A surface that mixes charged side chains with exposed backbone and only small greasy patches is hard to bind, because every polar group that gives up water needs a new partner. The heme-degrading monooxygenase IsdG from Listeriaceae presents such a site, spread over helices, a strand and loops. The binder here is an antibody Fv. All structures and binding outcomes below are computed, and none has been tested by experiment.

Target sequence: MIIVTNTIRIEPGFGERVIAQFTDGNASKNIADVEGFLGFELWHNQSAEEYEEVVVTSRWESDEAQKNWVKSKQFKEAHGRTKDTRHQKEQREGIISSSIDRYNVVHEQLPL

Starting heavy and light chains: VH: QVQLQESGPGLVKPSQTLSLTCSFSGFSLSDSSIAAGWIRQPSGKGLEWLAYINYTNYKLYNPSLKSRLTISKDTSKNQVSLKITSVTAADTAVYFCARLLDLTFDYWGQGTLVTVSS VL: DIQMTQSTSSLSASVGDRVTITCRASQRVSINLAWYQQKPGKAVKLLIYYTEVLESGVPSRFSGSGSGTDYTLTISSLQQEDFATYFCQQYKDPHFTFGQGTKLEIK

Computed backbone of the complex, before any changes:
Amino acid sequence: MIIVTNTIRIEPGFGERVIAQFTDGNASKNIADVEGFLGFELWHNQSAEEYEEVVVTSRWESDEAQKNWVKSKQFKEAHGRTKDTRHQKEQREGIISSSIDRYNVVHEQLPL
Amino acid sequence: QVQLQESGPGLVKPSQTLSLTCSFSGFSLSDSSIAAGWIRQPSGKGLEWLAYINYTNYKLYNPSLKSRLTISKDTSKNQVSLKITSVTAADTAVYFCARLLDLTFDYWGQGTLVTVSS
Amino acid sequence: DIQMTQSTSSLSASVGDRVTITCRASQRVSINLAWYQQKPGKAVKLLIYYTEVLESGVPSRFSGSGSGTDYTLTISSLQQEDFATYFCQQYKDPHFTFGQGTKLEIK
Repeated sequence: MIIVTNTIRIEPGFGERVIAQFTDGNASKNIADVEGFLGFELWHNQSAEEYEEVVVTSRWESDEAQKNWVKSKQFKEAHGRTKDTRHQKEQREGIISSSIDRYNVVHEQLPL
Repeated sequence: QVQLQESGPGLVKPSQTLSLTCSFSGFSLSDSSIAAGWIRQPSGKGLEWLAYINYTNYKLYNPSLKSRLTISKDTSKNQVSLKITSVTAADTAVYFCARLLDLTFDYWGQGTLVTVSS
Repeated sequence: DIQMTQSTSSLSASVGDRVTITCRASQRVSINLAWYQQKPGKAVKLLIYYTEVLESGVPSRFSGSGSGTDYTLTISSLQQEDFATYFCQQYKDPHFTFGQGTKLEIK
């Protein structure tokens, strides 16, 4: 099992719009049935004066499952990477940077 | 079809201000959430990122050059501009404009050579 | 800033060869790495983003791999049109940096 984080730095005041990009029904619908997907969370930090931060975390059964998603048509369409989506006005408003990290889950302790 | 074209002075004297303009066709800066930026390449050397500007006018500069750089946008003309103050011979390079998609440069202009010489 | 190093400045190869170009980061950049192709008199072309995902219209003979600090671009069967200069770029840090380039020459 792996966790993938996307740490997004956002211009102040644009955090809610960025969050809505991930929480609307189209975003949830596109990933909900993907093989090996185990769910995602959004973490929002508004405390910094110079930027907001949103971390999109996703959980996956395997590294291969997540890589297959990123290479899929559905992922590319959602990210403006296809010919018919590349030049559309998108929900990238206010995003300064985006940094993706991958983690192997090496230990987990659940409540009893 | 997306095209970017740089326009610049060709020759600039030391201590002057270098002004560059990038014209976009095939999409509109006013209708796009895609950012634009500038990269330069001195002869026989690698690429150096200079600046970008997004559609909300948020700007980011290469920190080693920040005090000398100004990026701006004119959405009515579909253009992005860069100014570099107090130029020296070290600023001689081919200057590219490029479009950013998710922090990668997916479309580039062909570049314009600027020479700083007395 | 994160420094990107392409230790090989030029590489000679023949049509049909398998070619590997390497790039090293001074600190971890994870999957946040792209590859570009530059030919004289032509616009620079994005080949690969997220380390291994091909940009639209890029031939499948191109592939990318790596993680952390060490990355490769591979051309599985070199074609005449692939002779060019190749650059890596990190975008983990929004102060973007590029490798010095690797020129791929015919021979």

Numbering runs sequentially along each chain, without an antibody scheme. Each round alters the current lead, initially the starting design, and is judged against it.

Heavy Ser32→Trp, in CDR-H1, makes predicted affinity fall. The serine has no stable contact with the target, and the tryptophan variant cannot be placed reliably, so contacts do not explain the loss. Serine stays.

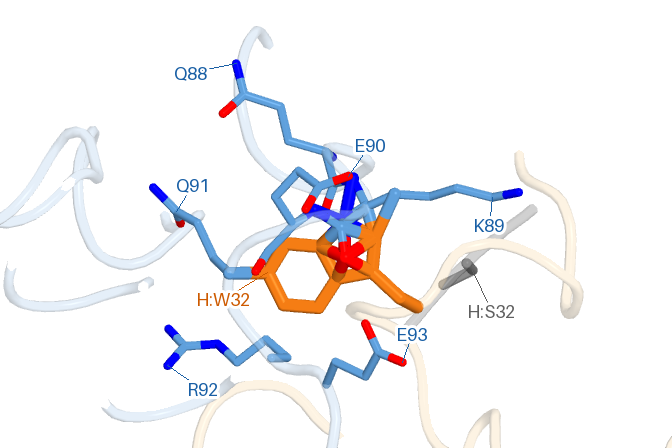
Heavy Ser32→Trp is shown near target residues Gln88 to Glu93, with the old side chain gray, the new one orange and the target blue. Only one of the repeated predictions is pictured each time, with dashes for its possible hydrogen bonds; the text goes by what most predictions agree on, which may be fewer bonds.

Heavy Ile34→Ser, in the same loop, is predicted to be harmful. The isoleucine only grazes target Arg86, and the serine makes no lasting contact. So little changes at the interface that the isoleucine, which is retained, may matter mainly as support for its own loop.

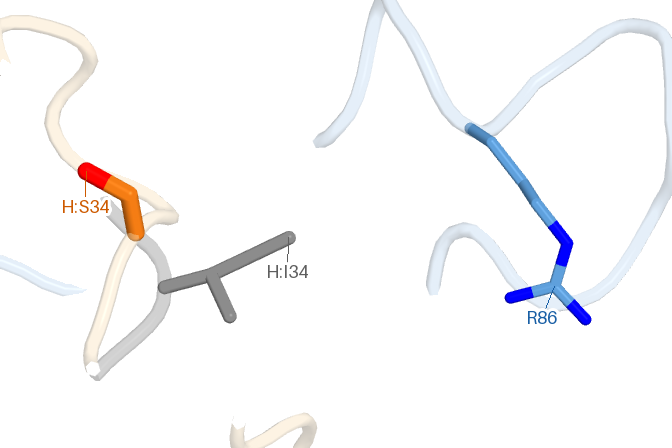
Heavy Ile34→Ser is shown with target Arg86.

With heavy Asn54→Thr in CDR-H2, computed binding goes up. Asparagine hydrogen-bonds to target Glu11, whereas threonine merely brushes target Glu11 and Ile95. These contacts do not account for the gain, although an exposed hydrogen bond is often worth little when water competes for it. This variant becomes the current lead.

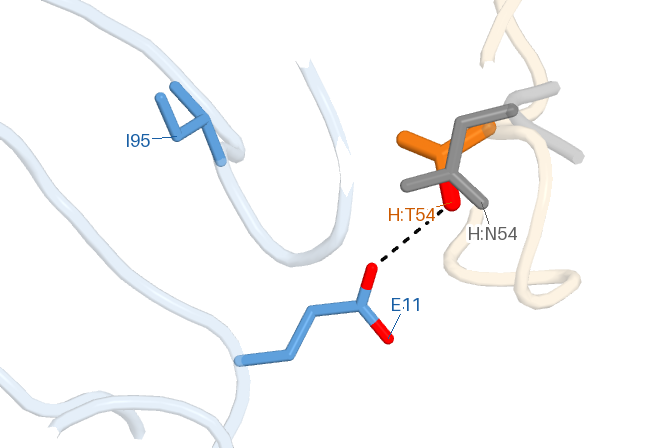
Heavy Asn54→Thr is shown with target Glu11 and Ile95.

Light Tyr50→Arg, in CDR-L2, brings a large predicted loss. The tyrosine ring lies against a hydrophobic cluster of target Val70, Phe75 and Ile100, while the arginine variant has no dependable binding geometry. A flexible, charged side chain is probably a poor cover for this patch, and tyrosine is kept.

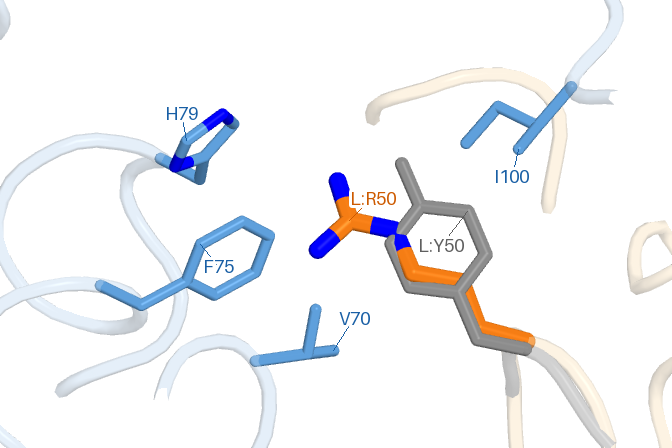
Light Tyr50→Arg is laid onto the earlier design's pose, beside target Val70, Phe75, His79 and Ile100.

Light Pro94→Gln, in CDR-L3, lowers predicted affinity. Proline rests on target Ser97, and glutamine instead hydrogen-bonds to target Arg9. Elsewhere, heavy Tyr55 meets target Lys89 and the light Leu54 backbone bonds to target Lys76. The added contacts leave the loss unexplained; perhaps proline's rigidity helps shape the loop. The replacement is dropped.

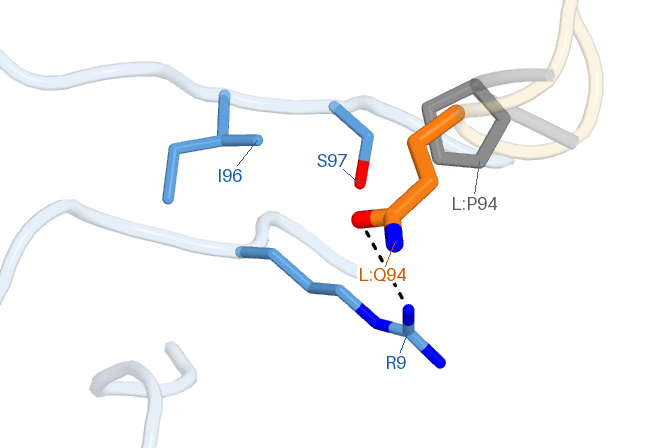
Light Pro94→Gln is shown with target Arg9, Ile96 and Ser97.

The next round combines light Glu55→Arg/Tyr91→Asp, and computed binding goes down sharply. Light Glu55, in CDR-L2, forms salt bridges with target Arg81 and Arg86, while light Tyr91, in CDR-L3, hardly reaches target Ser98. The variant yields no trustworthy complex and is set aside. Repulsion between arginines is a plausible cause, but the two replacements cannot be separated.

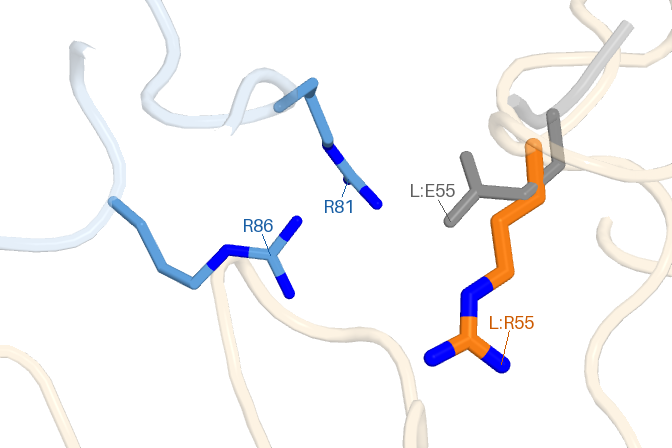
Light Glu55→Arg is shown with target Arg81 and Arg86.

Heavy Ala35→Tyr/light Lys92→Tyr gives a predicted gain. In CDR-H1, where alanine has no regular partner, heavy Tyr35 lies against target Ile95 and hydrogen-bonds to its backbone. In CDR-L3, the lysine's hydrogen bond to target Ser99 and salt bridge to target Asp101 give way to a tyrosine that covers both residues, bonding to the aspartate and, through its backbone, to the serine.

Heavy Leu60 also reaches target Ile96, and new salt bridges join heavy Asp102 to target Arg81 and light Arg28 to target Asp101, though light Asn32 loses its packing against target Ile100. Tyrosine's combination of ring and hydroxyl may suit this partly polar surface. Both replacements enter the current lead and share the credit.

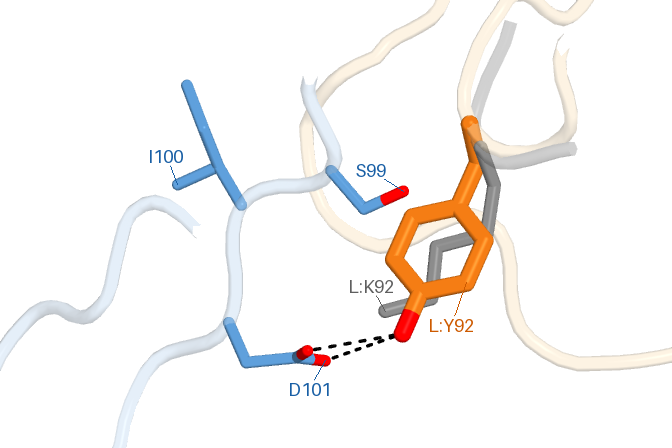
Light Lys92→Tyr is shown with target Ser99, Ile100 and Asp101.

Light Val53→Glu/Leu54→Asp, in CDR-L2, is predicted to be very harmful. The valine skims target Val70, Lys71 and Lys76, and the leucine skims only the last. The new glutamate forms salt bridges with target Lys76 and Arg81, while the aspartate finds no partner. Meanwhile, target Arg81 loses its bonds to heavy Asp102 and Thr104. The added acid may draw that arginine away from CDR-H3, so a new salt bridge need not be a net benefit. Neither replacement is kept.

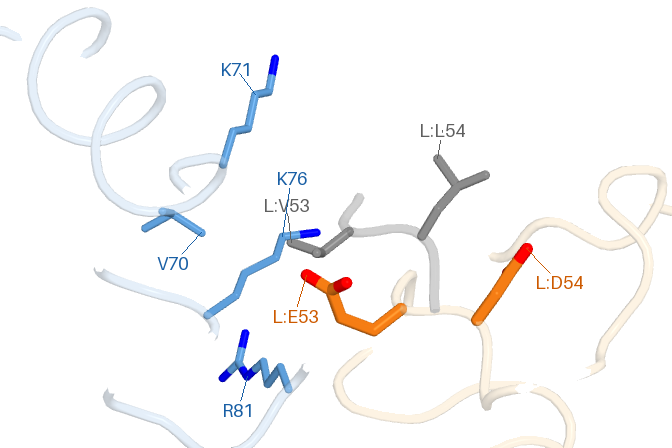
Light Val53→Glu/Leu54→Asp is shown with target Val70, Lys71, Lys76 and Arg81.

Heavy Thr104→Glu, in CDR-H3, raises predicted affinity. A hydrogen bond to target Arg81 becomes a salt bridge, although heavy Leu101 slips off target Arg86. Adding charge at a position that already faces the arginine probably outweighs that lost packing. The glutamate is carried forward.

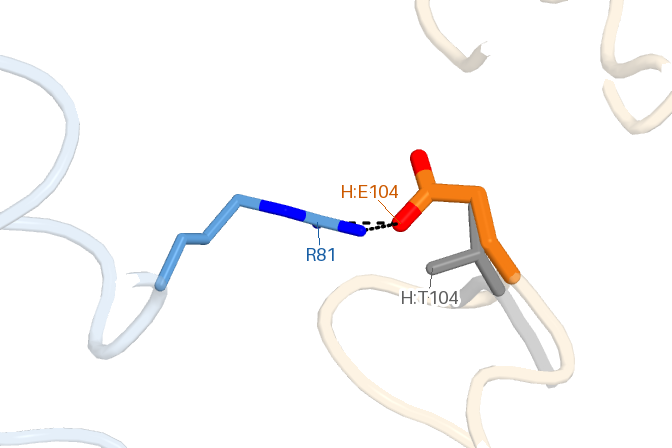
Heavy Thr104→Glu is shown with target Arg81.

Heavy Asp106→Glu, further along CDR-H3, leaves computed binding about level. Either acid forms a salt bridge with target Arg86, whose flexible side chain presumably accommodates the extra length. The current lead keeps aspartate.

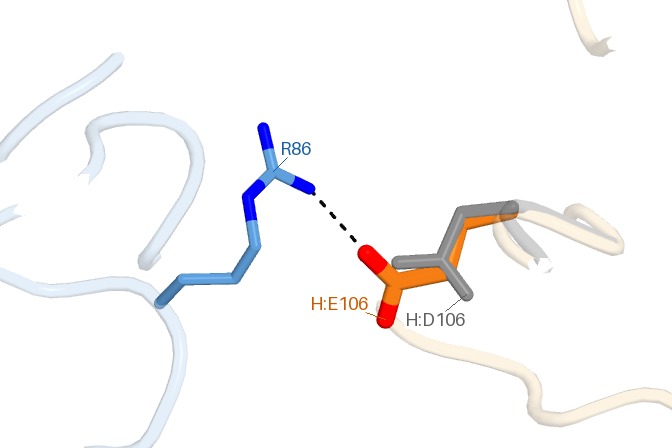
Heavy Asp106→Glu is shown with target Arg86.

Heavy Tyr35→Phe is predicted to be harmless but no better. Removing the hydroxyl ends the bond to the backbone of target Ile95, yet the ring still contacts that residue and adds target Arg92. Hydrogen bonds from light Tyr49 to target Arg81 and from the light Tyr92 backbone to target Ser99 also lapse. The hydroxyl thus seems dispensable, though tyrosine remains in place.

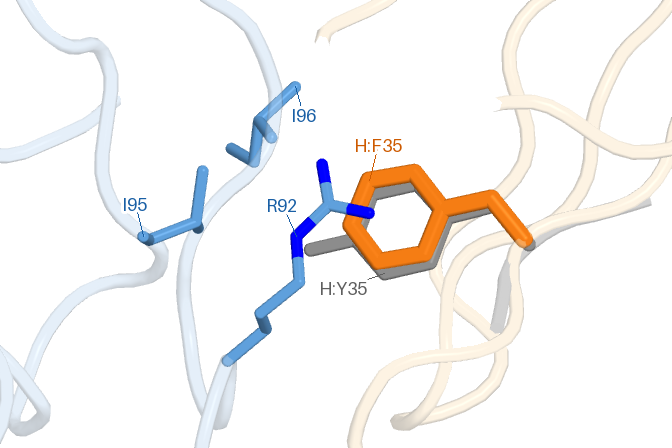
Heavy Tyr35→Phe is shown with target Arg92, Ile95 and Ile96.

With heavy Tyr58→Ile in CDR-H2, predicted affinity falls. Both side chains sit against target Glu11 and Ile96, so the partners alone offer no explanation. A flat ring may cover them better than a short, branched chain does. Tyrosine stays.

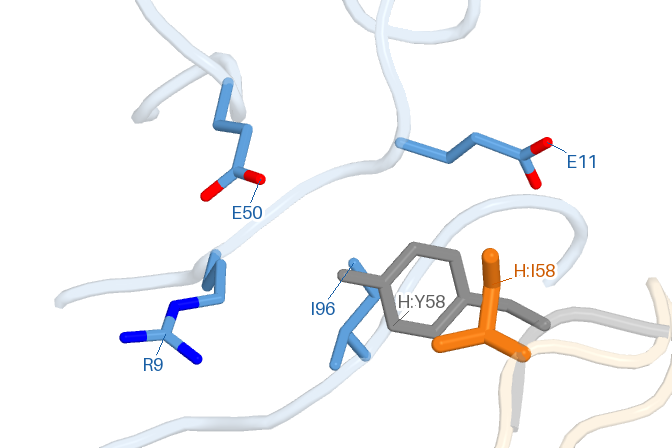
Heavy Tyr58→Ile is shown with target Arg9, Glu11, Glu50 and Ile96.

Heavy Leu60→Ile/light Tyr92→Leu produces a predicted loss. The CDR-H2 isoleucine touches target Ile96 just as leucine does. Light Leu92 still meets target Ser99 but lacks the backbone bond to it and all contact with target Asp101, which bonds to light Ser30 instead. The light-chain replacement looks the likelier cause, though it is not tested alone. Both are discarded.

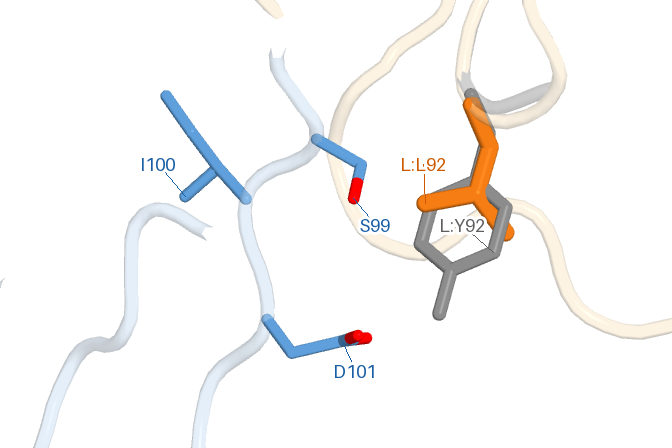
Light Tyr92→Leu is shown with target Ser99, Ile100 and Asp101.

Heavy Asp31→Asn/light Glu55→Tyr sends computed binding far down. In CDR-H1, only a glancing contact with target Glu90 disappears. Light Tyr55 leans on target Arg86 and hydrogen-bonds to it, but the glutamate's salt bridges to target Arg81 and Arg86 are gone, as is the bridge from heavy Asp106. Disruption of this charged network is the probable cause, with the caveat that two residues change. The current lead stands.

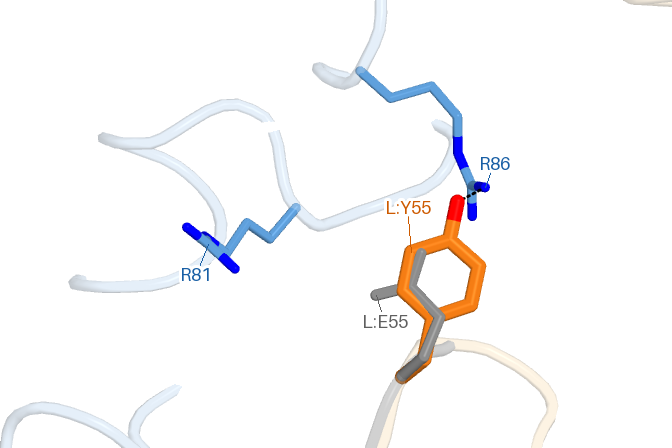
Light Glu55→Tyr is shown with target Arg81 and Arg86.

After heavy Tyr35→Phe/Tyr58→Trp, predicted affinity is essentially unchanged. The phenylalanine behaves as it does alone, and the tryptophan keeps target Glu11 and Ile96 while reaching target Pro12. Set beside the isoleucine result, this suggests that heavy position 58 prefers an aromatic ring. The pair is not adopted.

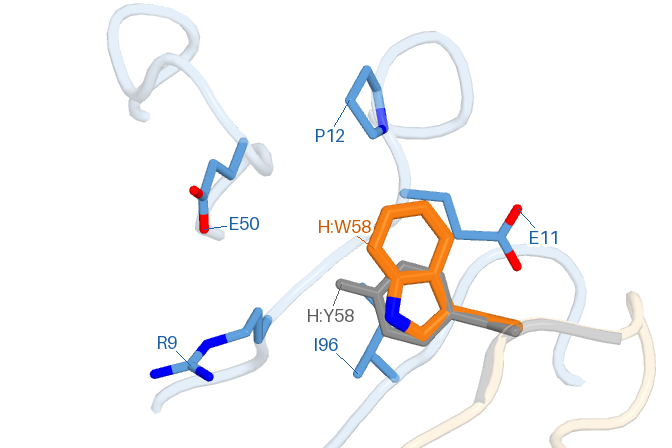
Heavy Tyr58→Trp is shown with target Arg9, Glu11, Pro12, Glu50 and Ile96.

Heavy Leu103→Trp/Tyr107→Glu, both in CDR-H3, is predicted to be helpful. Leucine touches only target Ser97 and Ser98, whereas tryptophan spreads from target Ile95 through Ser98 and hydrogen-bonds to the last. The glutamate gives up the tyrosine's contact with target Arg86 and finds no steady substitute. Light Asn32 regains its packing against target Ile100, while a few other contacts fade, including the bond from heavy Arg99 to target His87. The broad indole plausibly drives the gain, but extra negative charge near a basic region could contribute. Both join the current lead.

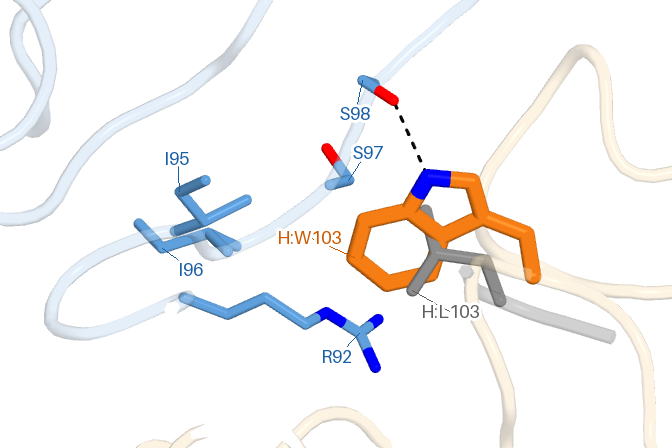
Heavy Leu103→Trp is shown with target Arg92 and Ile95 to Ser98.

Heavy Thr56→Tyr/Asp106→Tyr lowers computed binding. In CDR-H2, threonine bonds to target Glu11 and touches target Phe14 and Glu93; tyrosine instead lies along target Arg92 to Gly94 and bonds to the backbone of target Gly94 and Ile95. In CDR-H3, the salt bridge to target Arg86 is reduced to simple packing. Either exchange could be responsible, and neither is kept.

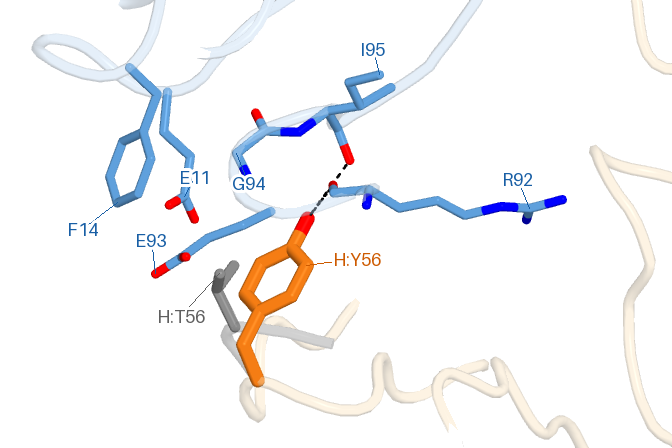
Heavy Thr56→Tyr is shown with target Glu11, Phe14 and Arg92 to Ile95.

The best design overall carries heavy Ala35→Tyr/Asn54→Thr/Leu103→Trp/Thr104→Glu/Tyr107→Glu and light Lys92→Tyr. Its predicted binding is far better than that of the start, and its interface is modelled with confidence.

Final heavy and light chains: VH: QVQLQESGPGLVKPSQTLSLTCSFSGFSLSDSSIYAGWIRQPSGKGLEWLAYITYTNYKLYNPSLKSRLTISKDTSKNQVSLKITSVTAADTAVYFCARLLDWEFDEWGQGTLVTVSS VL: DIQMTQSTSSLSASVGDRVTITCRASQRVSINLAWYQQKPGKAVKLLIYYTEVLESGVPSRFSGSGSGTDYTLTISSLQQEDFATYFCQQYYDPHFTFGQGTKLEIK

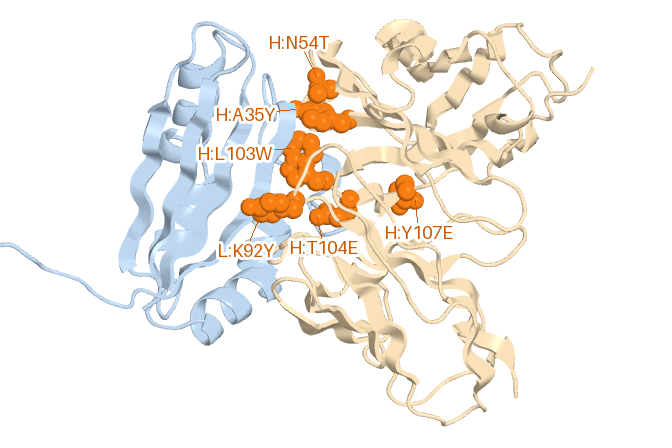
The whole final complex is shown with the target pale blue, the binder pale orange and the side chains that differ from the start as orange spheres.

The predictions favor a binder that surrounds target Arg81 and Arg86 with well-placed acids: light Glu55, heavy Asp102, heavy Glu104 and either acid at heavy position 106. They also favor aromatic cover along target Ile95 to Asp101, with tyrosine or phenylalanine at heavy 35, tyrosine or tryptophan at heavy 58, tryptophan at heavy 103 and tyrosine at light 92, although several of these preferences rest on paired replacements. Light Tyr50 supplies a ring for the hydrophobic patch of target Val70, Phe75 and Ile100.

The same predictions argue against putting arginine on that patch, trading the rings for aliphatic side chains, or disturbing heavy Ser32, heavy Ile34 and light Pro94. Combinations that remove the acids facing the two target arginines, or add competing ones in CDR-L2, are also best avoided.